# Designing a nanobody against the RAD23B ubiquitin-like domain

The target is the ubiquitin-like domain of mouse UV excision repair protein RAD23 homolog B.

Target sequence: MQVTLKTLQQQTFKIDIDPEETVKALKEKIESEKGKDAFPVAGQKLIYAGKILSDDTALKEYKIDEKNFVVVMVTKPKA

Starting nanobody, numbered sequentially along its chain: QVQLQESGGGLVQAGGSLRLSCAASERGIKFIYMGWYRQAPGKEREFVATIDDDGGAEYADSVKGRFTISRDNAKNTVYLQMNSLKPEDTAVYYCAAHSIEGDRLYQYWGQGTQVTVSS

Co-folded model of the target and the binder:
Amino acid sequence: MQVTLKTLQQQTFKIDIDPEETVKALKEKIESEKGKDAFPVAGQKLIYAGKILSDDTALKEYKIDEKNFVVVMVTKPKA
Amino acid sequence: QVQLQESGGGLVQAGGSLRLSCAASERGIKFIYMGWYRQAPGKEREFVATIDDDGGAEYADSVKGRFTISRDNAKNTVYLQMNSLKPEDTAVYYCAAHSIEGDRLYQYWGQGTQVTVSS
């Protein structure tokens, strides 16, 4: 599936991923494609329909519509 | 019930400065992000600046070097210092904040404050 990500800074980008993969796998792919400085996995929060997506849950469980955005927020990771 | 209240908007000549403030009604809520957005007539609302709870700031390219975001976590207040203002900065400026409760993200918006930059 193709997931459209949107940041609070209104940047938009697309990630192709298998819906059987986990939210954590999506975070890792975002880091790989966009860079660790901007999108470190540990600092990412993904939000869909107001809900923060859990790392160990398969993406298909959230029933993400490809026409909608998944919000990505990046905060500083804790040591 | 959280409410955000903007202040500091007004009319200013090009090249001038304004300082916007936005205070939350509740001091006990921890906002992981606070920010400023703006909407000019006939345009979609656009990102201006965000600041995380550790002070990490991001800016839109159109304002970088002219605007500075800061926050006071004890007061749950975010500020936007706007320097070297241009007519293109004319918009309603909205404050936004985000909090986490359980597995949900909550987003809060202020009602907006008008900034008008005359040539």
């Amino acid at each position: 599936m193709q997931v459209t990500l949107k940041t609070l800074q209104q940047q938009t980008f697309k990630i192709d991923i298998d819906p059987e993969e986990t939210v954590k796998a999506l975070k890792e792919k975002i880091e790989s494609e966009k860079g660790k400085d901007a999108f470190p996995v540990a600092g990412q929060k993904l939000i869909y329909a107001g809900k923060i997506l859990s790392d160990d849950t398969a993406l298909k469980e959230y029933k993400i519509d490809e026409k909608n955005f998944v919000v990505v927020m990046v905060t500083k990771p804790k040591a | 019930q959280v409410q955000l209240q903007e202040s500091g908007g007004g009319l200013v000549q090009a090249g001038g400065s304004l300082r916007l403030s936005c205070a939350a009604s509740e001091r006990g809520i921890k906002f992981i992000y606070m920010g400023w957005y703006r909407q000019a007539p006939g345009k979609e609302r656009e990102f201006v600046a965000t600041i995380d709870d550790d002070g990490g700031a991001e800016y839109a390219d159109s304002v970088k070097g002219r605007f500075t975001i800061s926050r006071d976590n004890a007061k749950n207040t975010v500020y936007l210092q706007m320097n070297s203002l241009k007519p293109e900065d004319t918009a309603v400026y909205y404050c936004a904040a985000h909090s986490i409760e359980g597995d949900r993200l909550y987003q809060y918006w202020g009602q907006g404050t008008q900034v008008t930059v005359s040539s």

All structures and binding outcomes here are computed predictions, not measurements.

## CDR1 and CDR3 around target Leu8 and Met73

Problem 1. Would the binder's His98→Tyr variant bind more weakly or more strongly than the parent, meaning the best design so far?

Solution. Probably neither; they are predicted to be roughly equal, so the starting design stays. Either ring at this CDR3 position rests against target Leu8. A new salt bridge from binder Glu58 to target Lys76 brings no evident benefit.

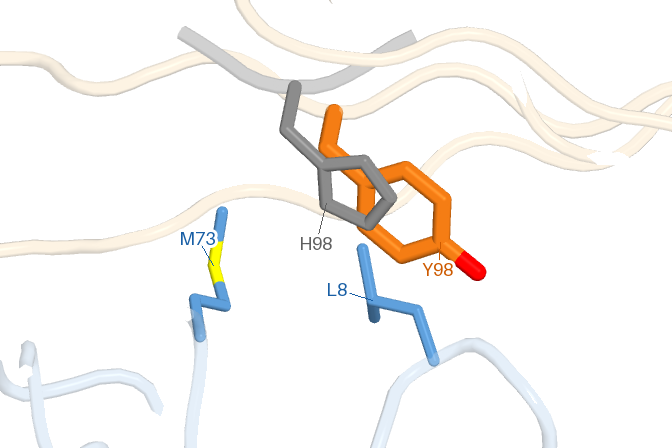
His98→Tyr beside target Leu8 and Met73, with the old side chain gray, the new one orange and target residues blue. These views use one predicted model apiece and draw its polar contacts as dashes; the text goes by what most predictions agree on, which may be fewer bonds.

Problem 2. Compared with the parent, does the Ile32→Trp version have improved binding?

Solution. No, predicted binding is on a par. In CDR1, isoleucine touches target Met73, whereas the larger tryptophan lies against target Lys45 and Thr75, apparently an even trade.

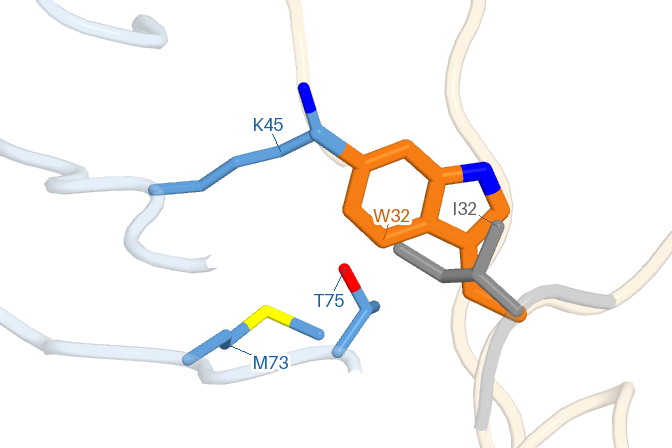
Ile32→Trp with target Lys45, Met73 and Thr75.

Problem 3. Are His98→Thr and Leu105→His together neutral for binding?

Solution. No, they are predicted to be highly detrimental. In the parent's CDR3, His98 contacts target Leu8, while Leu105 sits against target Ile47 and Met73 and shares a backbone hydrogen bond with target Gly50. The variant cannot be placed reliably. Polar histidine may suit that hydrophobic patch poorly, but neither change is tested alone.

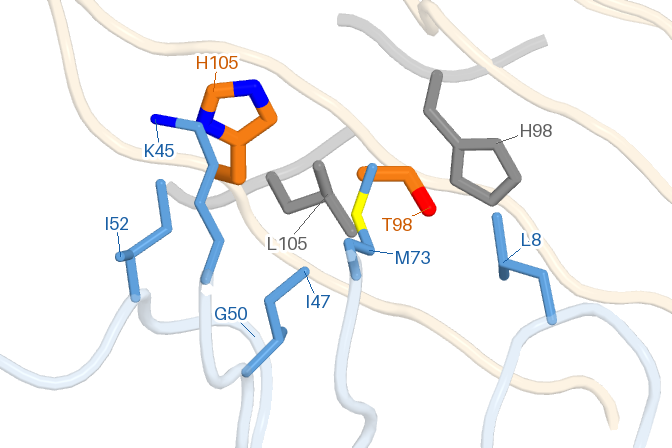
Leu105→His and His98→Thr with target Leu8, Ile47, Gly50 and Met73.

Problem 4. Predict the consequence of His98→Tyr, Gly102→His and Arg104→Tyr for target engagement.

Solution. No change is expected. Binder Arg104 touches target Gly50 and hydrogen-bonds to the backbone of target Ala49; tyrosine gives up that bond and lies along Gly50 and Lys51. Binder position 98 still meets target Leu8, and position 102 makes no lasting contact either way.

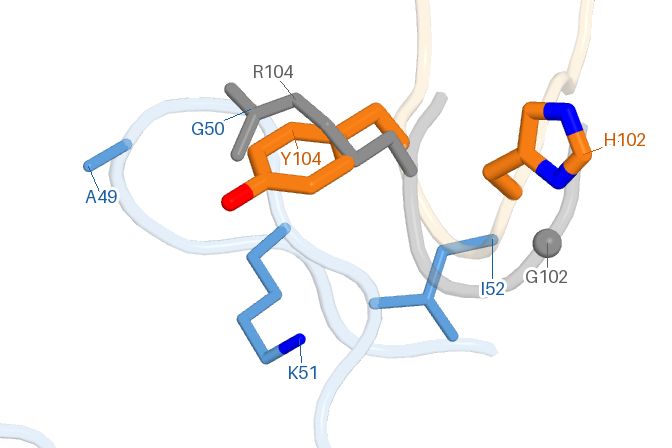
Arg104→Tyr and Gly102→His with target Ala49, Gly50 and Lys51.

Problem 5. Do Ile32→Asn, Tyr33→Leu and Leu105→Val confer improved recognition of the target?

Solution. No, predicted recognition worsens greatly. All three parent residues touch target Met73, and Tyr33 also reaches target Leu8, Val74 and Thr75. Altering them together may dismantle a shared hydrophobic cluster, although the variant's placement is too uncertain to confirm this.

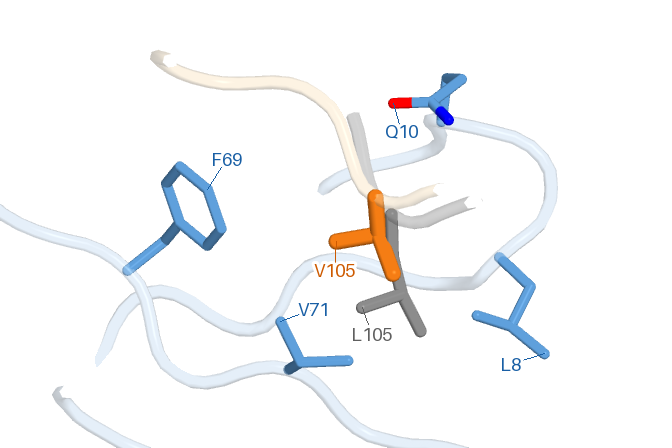
Leu105→Val, with the parent overlaid on the variant's pose, near target Leu8, Gln10, Phe69 and Val71.

Problem 6. A colleague thinks the variant with Asp54→Trp, Ile100→Phe and Leu105→Ile binds more poorly than the parent. Is that so?

Solution. Yes, the prediction sides with the colleague. In the parent, Asp54 grazes target Lys76, Ile100 meets target Lys45 and Ile52, and Leu105 covers target Ile47 and Met73. Both CDR3 replacements remain hydrophobic, so shape may matter, but without a dependable structure the cause stays open.

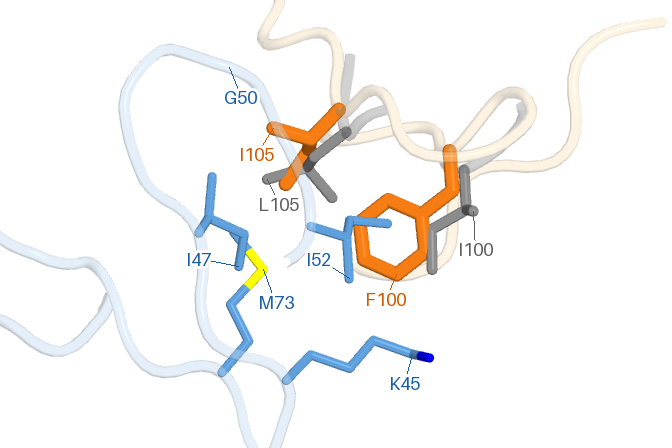
Leu105→Ile and Ile100→Phe with target Lys45, Ile47, Ile52 and Met73.

## CDR2, and CDR3 at target Gly50

Problem 7. Would a variant with Thr50→His, Glu58→His and Arg104→Tyr bind more weakly or more strongly than the parent?

Solution. Probably neither; modelled binding is about equal. In CDR2, His50 keeps threonine's hydrogen bond to target Gln9 and adds contact with target Leu8, while His58 largely withdraws from Gln9. Binder Tyr104 again exchanges a hydrogen bond for packing. Gains and losses may cancel.

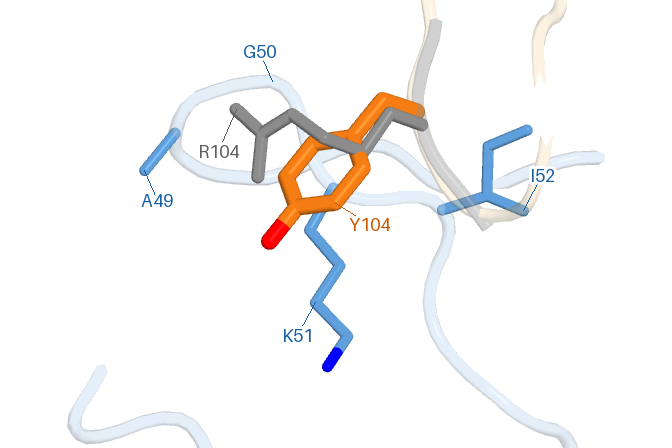
Arg104→Tyr beside target Ala49 through Ile52.

Problem 8. Relative to the parent, is binding improved by Ile32→Ala, His98→Tyr and Arg104→Tyr?

Solution. No, computed binding is on a par. The tyrosines make their earlier contacts, while binder Ala32 loses touch with target Met73. That contact may be dispensable, or offset by additions such as a salt bridge from binder Asp54 to target Lys78.

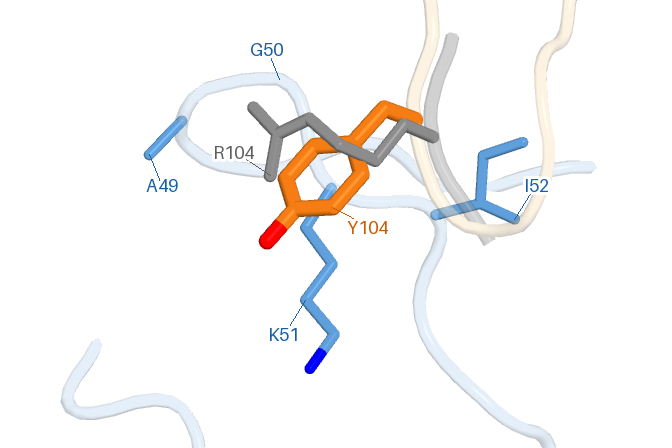
Arg104→Tyr with target Ala49, Gly50, Lys51 and Ile52.

Problem 9. Is the pair Asp54→Tyr and His98→Tyr neutral as far as binding goes?

Solution. No, it is predicted to be beneficial, and this variant becomes the parent. Where binder Asp54 only brushes target Lys76, tyrosine spreads across Thr75, Lys76 and Pro77. An aromatic face suits proline's ring and lysine's hydrocarbon stem. His98→Tyr preserves contact with target Leu8 and is neutral alone, so position 54 probably supplies the gain.

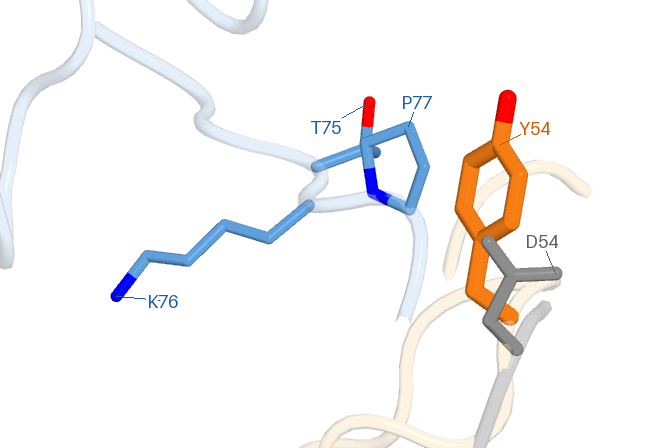
Asp54→Tyr with target Thr75, Lys76 and Pro77.

Problem 10. Predict how Asp53→Glu, Glu58→Asp and Arg104→Tyr affect target engagement.

Solution. Stronger engagement is expected, and all three pass into the parent. Binder position 53 loses a faint contact with target Thr75, and position 58 still skims target Gln9. Binder Tyr104 lies along target Gly50 and Lys51, while binder Asp103 loses its salt bridge to that lysine. These contacts do not explain the gain, especially as Arg104→Tyr also appears in neutral combinations.

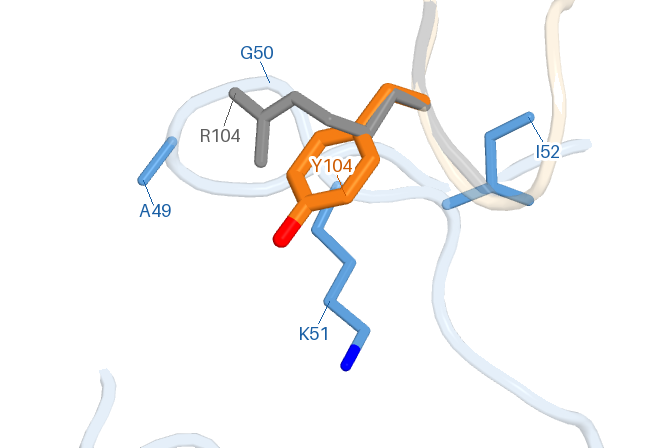
Arg104→Tyr next to target Ala49, Gly50 and Lys51.

Problem 11. Do Tyr54→Gly and Ala57→Pro improve recognition of the target?

Solution. No, modelled recognition worsens sharply. The ring covering target Thr75 through Pro77 is gone, and both new residues merely graze target Lys78. Binder Asp52 also loses its packing against target Thr75 and its hydrogen bond to the Lys76 backbone. Removing the ring is a plausible cause, though proline may also distort CDR2.

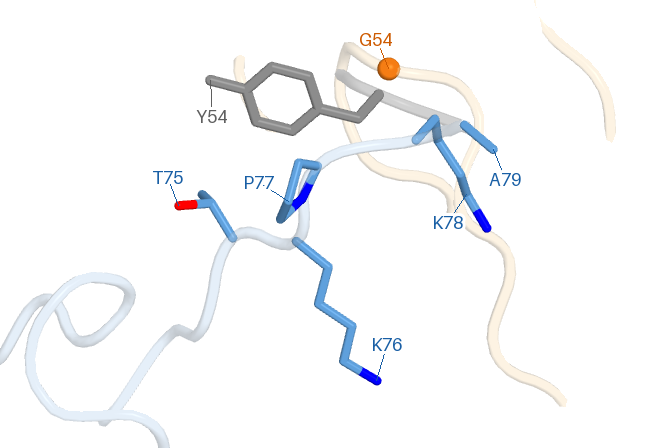
Tyr54→Gly beside target Thr75 through Ala79.

## CDR1 and its neighbouring loops

Problem 12. Is it true, as a colleague suspects, that the variant with Tyr33→His and Tyr104→Asn binds more poorly than the parent?

Solution. No, predicted binding is comparable, and the parent stays. Binder His33 retains tyrosine's contacts with target Leu8, Met73 and Thr75 and its hydrogen bond to the Val74 backbone. Binder Asn104 leaves target Gly50 but hydrogen-bonds to Lys51, which regains its salt bridge with binder Asp103.

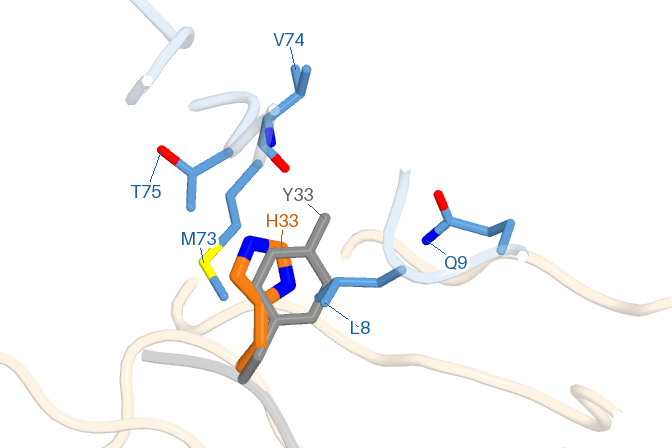
Tyr33→His with target Leu8, Met73, Val74 and Thr75.

Problem 13. Would the Asp58→Gly variant bind more weakly than the parent, or more strongly?

Solution. Probably neither; the predictions are roughly equal, and Asp58 stays. This CDR2 aspartate only skims target Gln9, so little seems lost when glycine makes no steady contact.

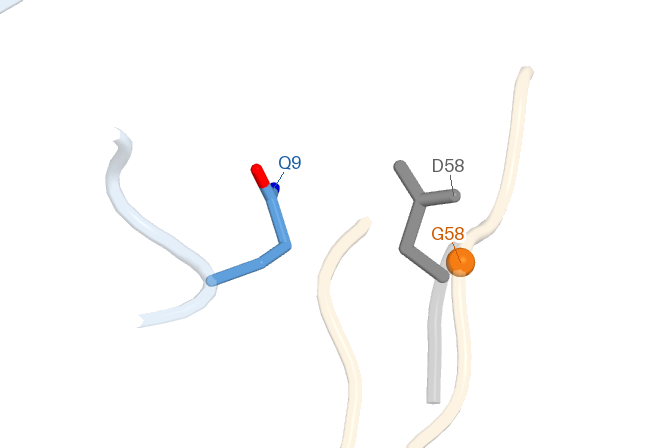
Asp58→Gly with target Gln9.

Problem 14. Does the version with Gly28→Ser, Ile32→Asp and Ser99→Ala bind better than the parent?

Solution. No, predicted binding declines. Binder positions 28 and 99 make no lasting target contact before or after. Binder Asp32 keeps little of isoleucine's contact with target Met73, and binder Asp52 slips off target Thr75. A charge beside methionine may be costly, though indirect effects of the other changes remain possible.

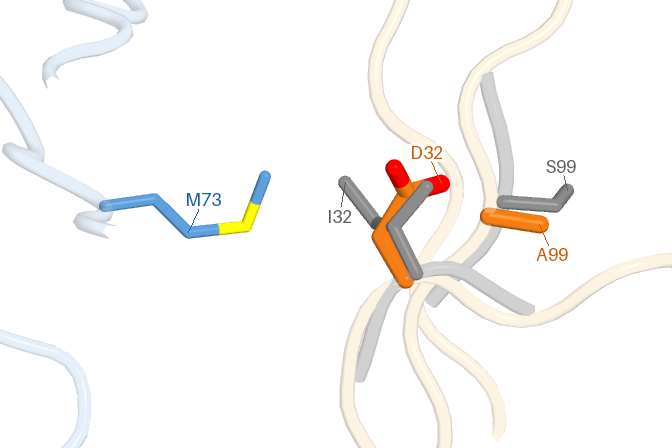
Ile32→Asp and Ser99→Ala with target Met73.

Problem 15. Are Ile32→Gln, Tyr54→Gln and Gly56→Ile neutral for binding?

Solution. No, they are predicted to be severely detrimental. Binder position 32 loses target Met73, and Gln54 only brushes the target loop that tyrosine covers. Binder Asp52 lets go of that loop too, although binder Ile56 gains contact with target Lys76. Flexible, polar glutamine seems a poor substitute for the ring, but the changes are not separated.

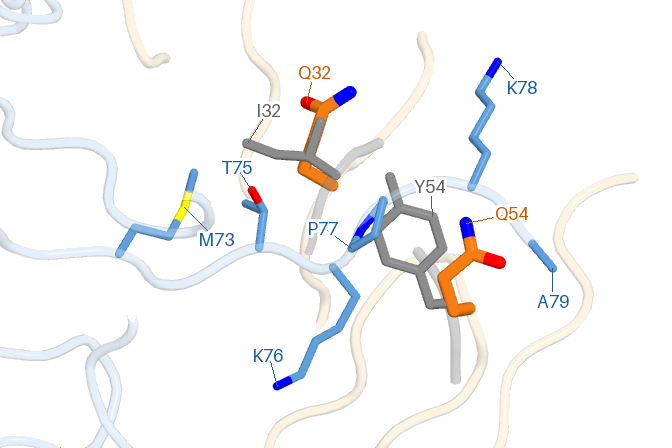
Tyr54→Gln and Ile32→Gln with target Met73 and Thr75 through Ala79.

Problem 16. Predict the consequence of Ile32→Gln, Gly55→Tyr and Asp103→Leu for target engagement.

Solution. Much weaker engagement is expected. Binder Leu103 preserves the backbone hydrogen bond with target Ile52, but binder Gln32 scarcely reaches target Met73. Binder position 55 still makes no steady contact, yet its neighbours suffer: Asp52 loses target Thr75 and Lys76, and Tyr54 loses Lys76. Glycine may permit a CDR2 turn that tyrosine resists, though no variant isolates this.

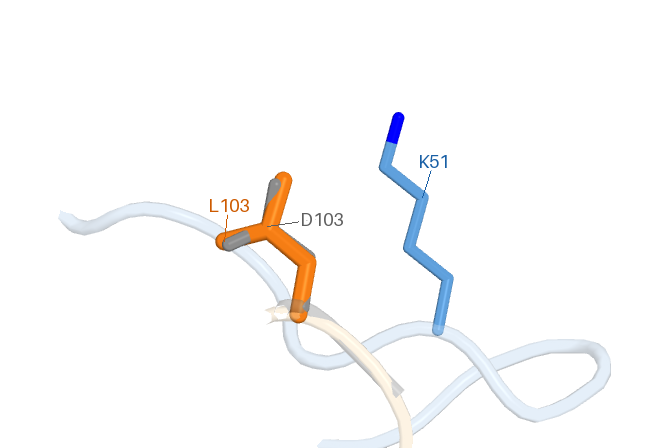
Asp103→Leu with target Lys51.

Problem 17. Does Tyr33→Val confer improved recognition of the target?

Solution. Yes, predicted recognition improves, and this variant becomes the parent. Valine keeps the packing against target Leu8 and Met73 while giving up target Val74 and Thr75, including the hydrogen bond. The contacts alone do not explain the gain; perhaps a compact hydrophobic residue fits with less strain. Leucine here accompanies a large loss in trial 5, but with other changes and a different parent.

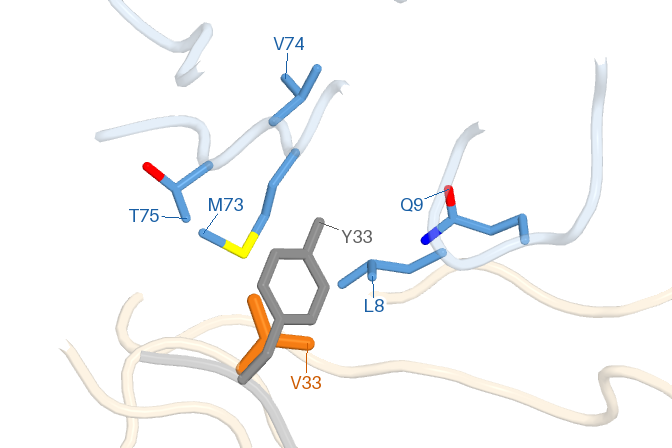
Tyr33→Val with target Leu8, Met73, Val74 and Thr75.

## The whole interface

The best design is that of trial 17, which carries Tyr33→Val, Asp53→Glu, Asp54→Tyr, Glu58→Asp, His98→Tyr and Arg104→Tyr. It is predicted to bind far better than the start, with a confidently modelled interface.

Final sequence: QVQLQESGGGLVQAGGSLRLSCAASERGIKFIVMGWYRQAPGKEREFVATIDEYGGADYADSVKGRFTISRDNAKNTVYLQMNSLKPEDTAVYYCAAYSIEGDYLYQYWGQGTQVTVSS

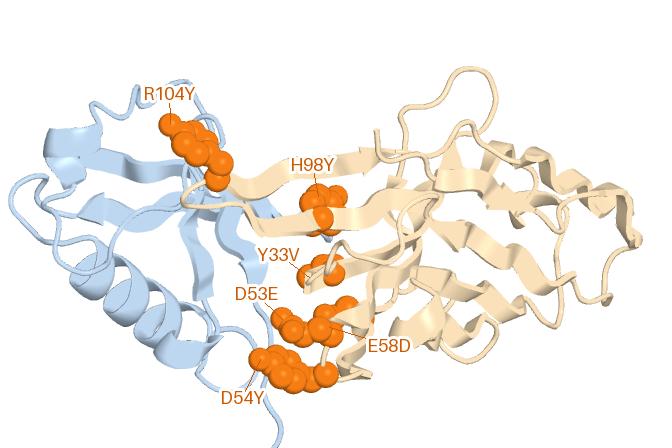
The final complex, with the target pale blue, the binder pale orange and side chains that differ from the start as orange spheres.

The predictions favor hydrophobic cover for target Leu8, Ile47 and Met73, supplied by binder Ile32, Val33, Tyr98 and Leu105. Valine outperforms tyrosine at 33, and either histidine or tyrosine serves at 98. Position 32 tolerates tryptophan or alanine, whereas every combination placing asparagine, aspartate or glutamine there fares worse, as does every combination replacing Leu105.

At the target's Thr75 to Lys78 loop, they favor tyrosine at binder position 54, supported by Asp52. Combinations that remove this ring or replace binder Gly55 bring large predicted losses.

Backbone hydrogen bonds secure the edges: binder positions 103 and 105 pair with target Ile52 and Gly50, and framework Tyr37, Arg45 and Phe47, never varied, bond to target Leu8 and Gln10. Binder Ile100 adds packing against target Lys45 and Ile52, while binder positions 58 and 104 accept varied side chains. Overall, the predictions favor preserving the shape of CDR2 and avoiding polar replacements at binder positions 32 and 105.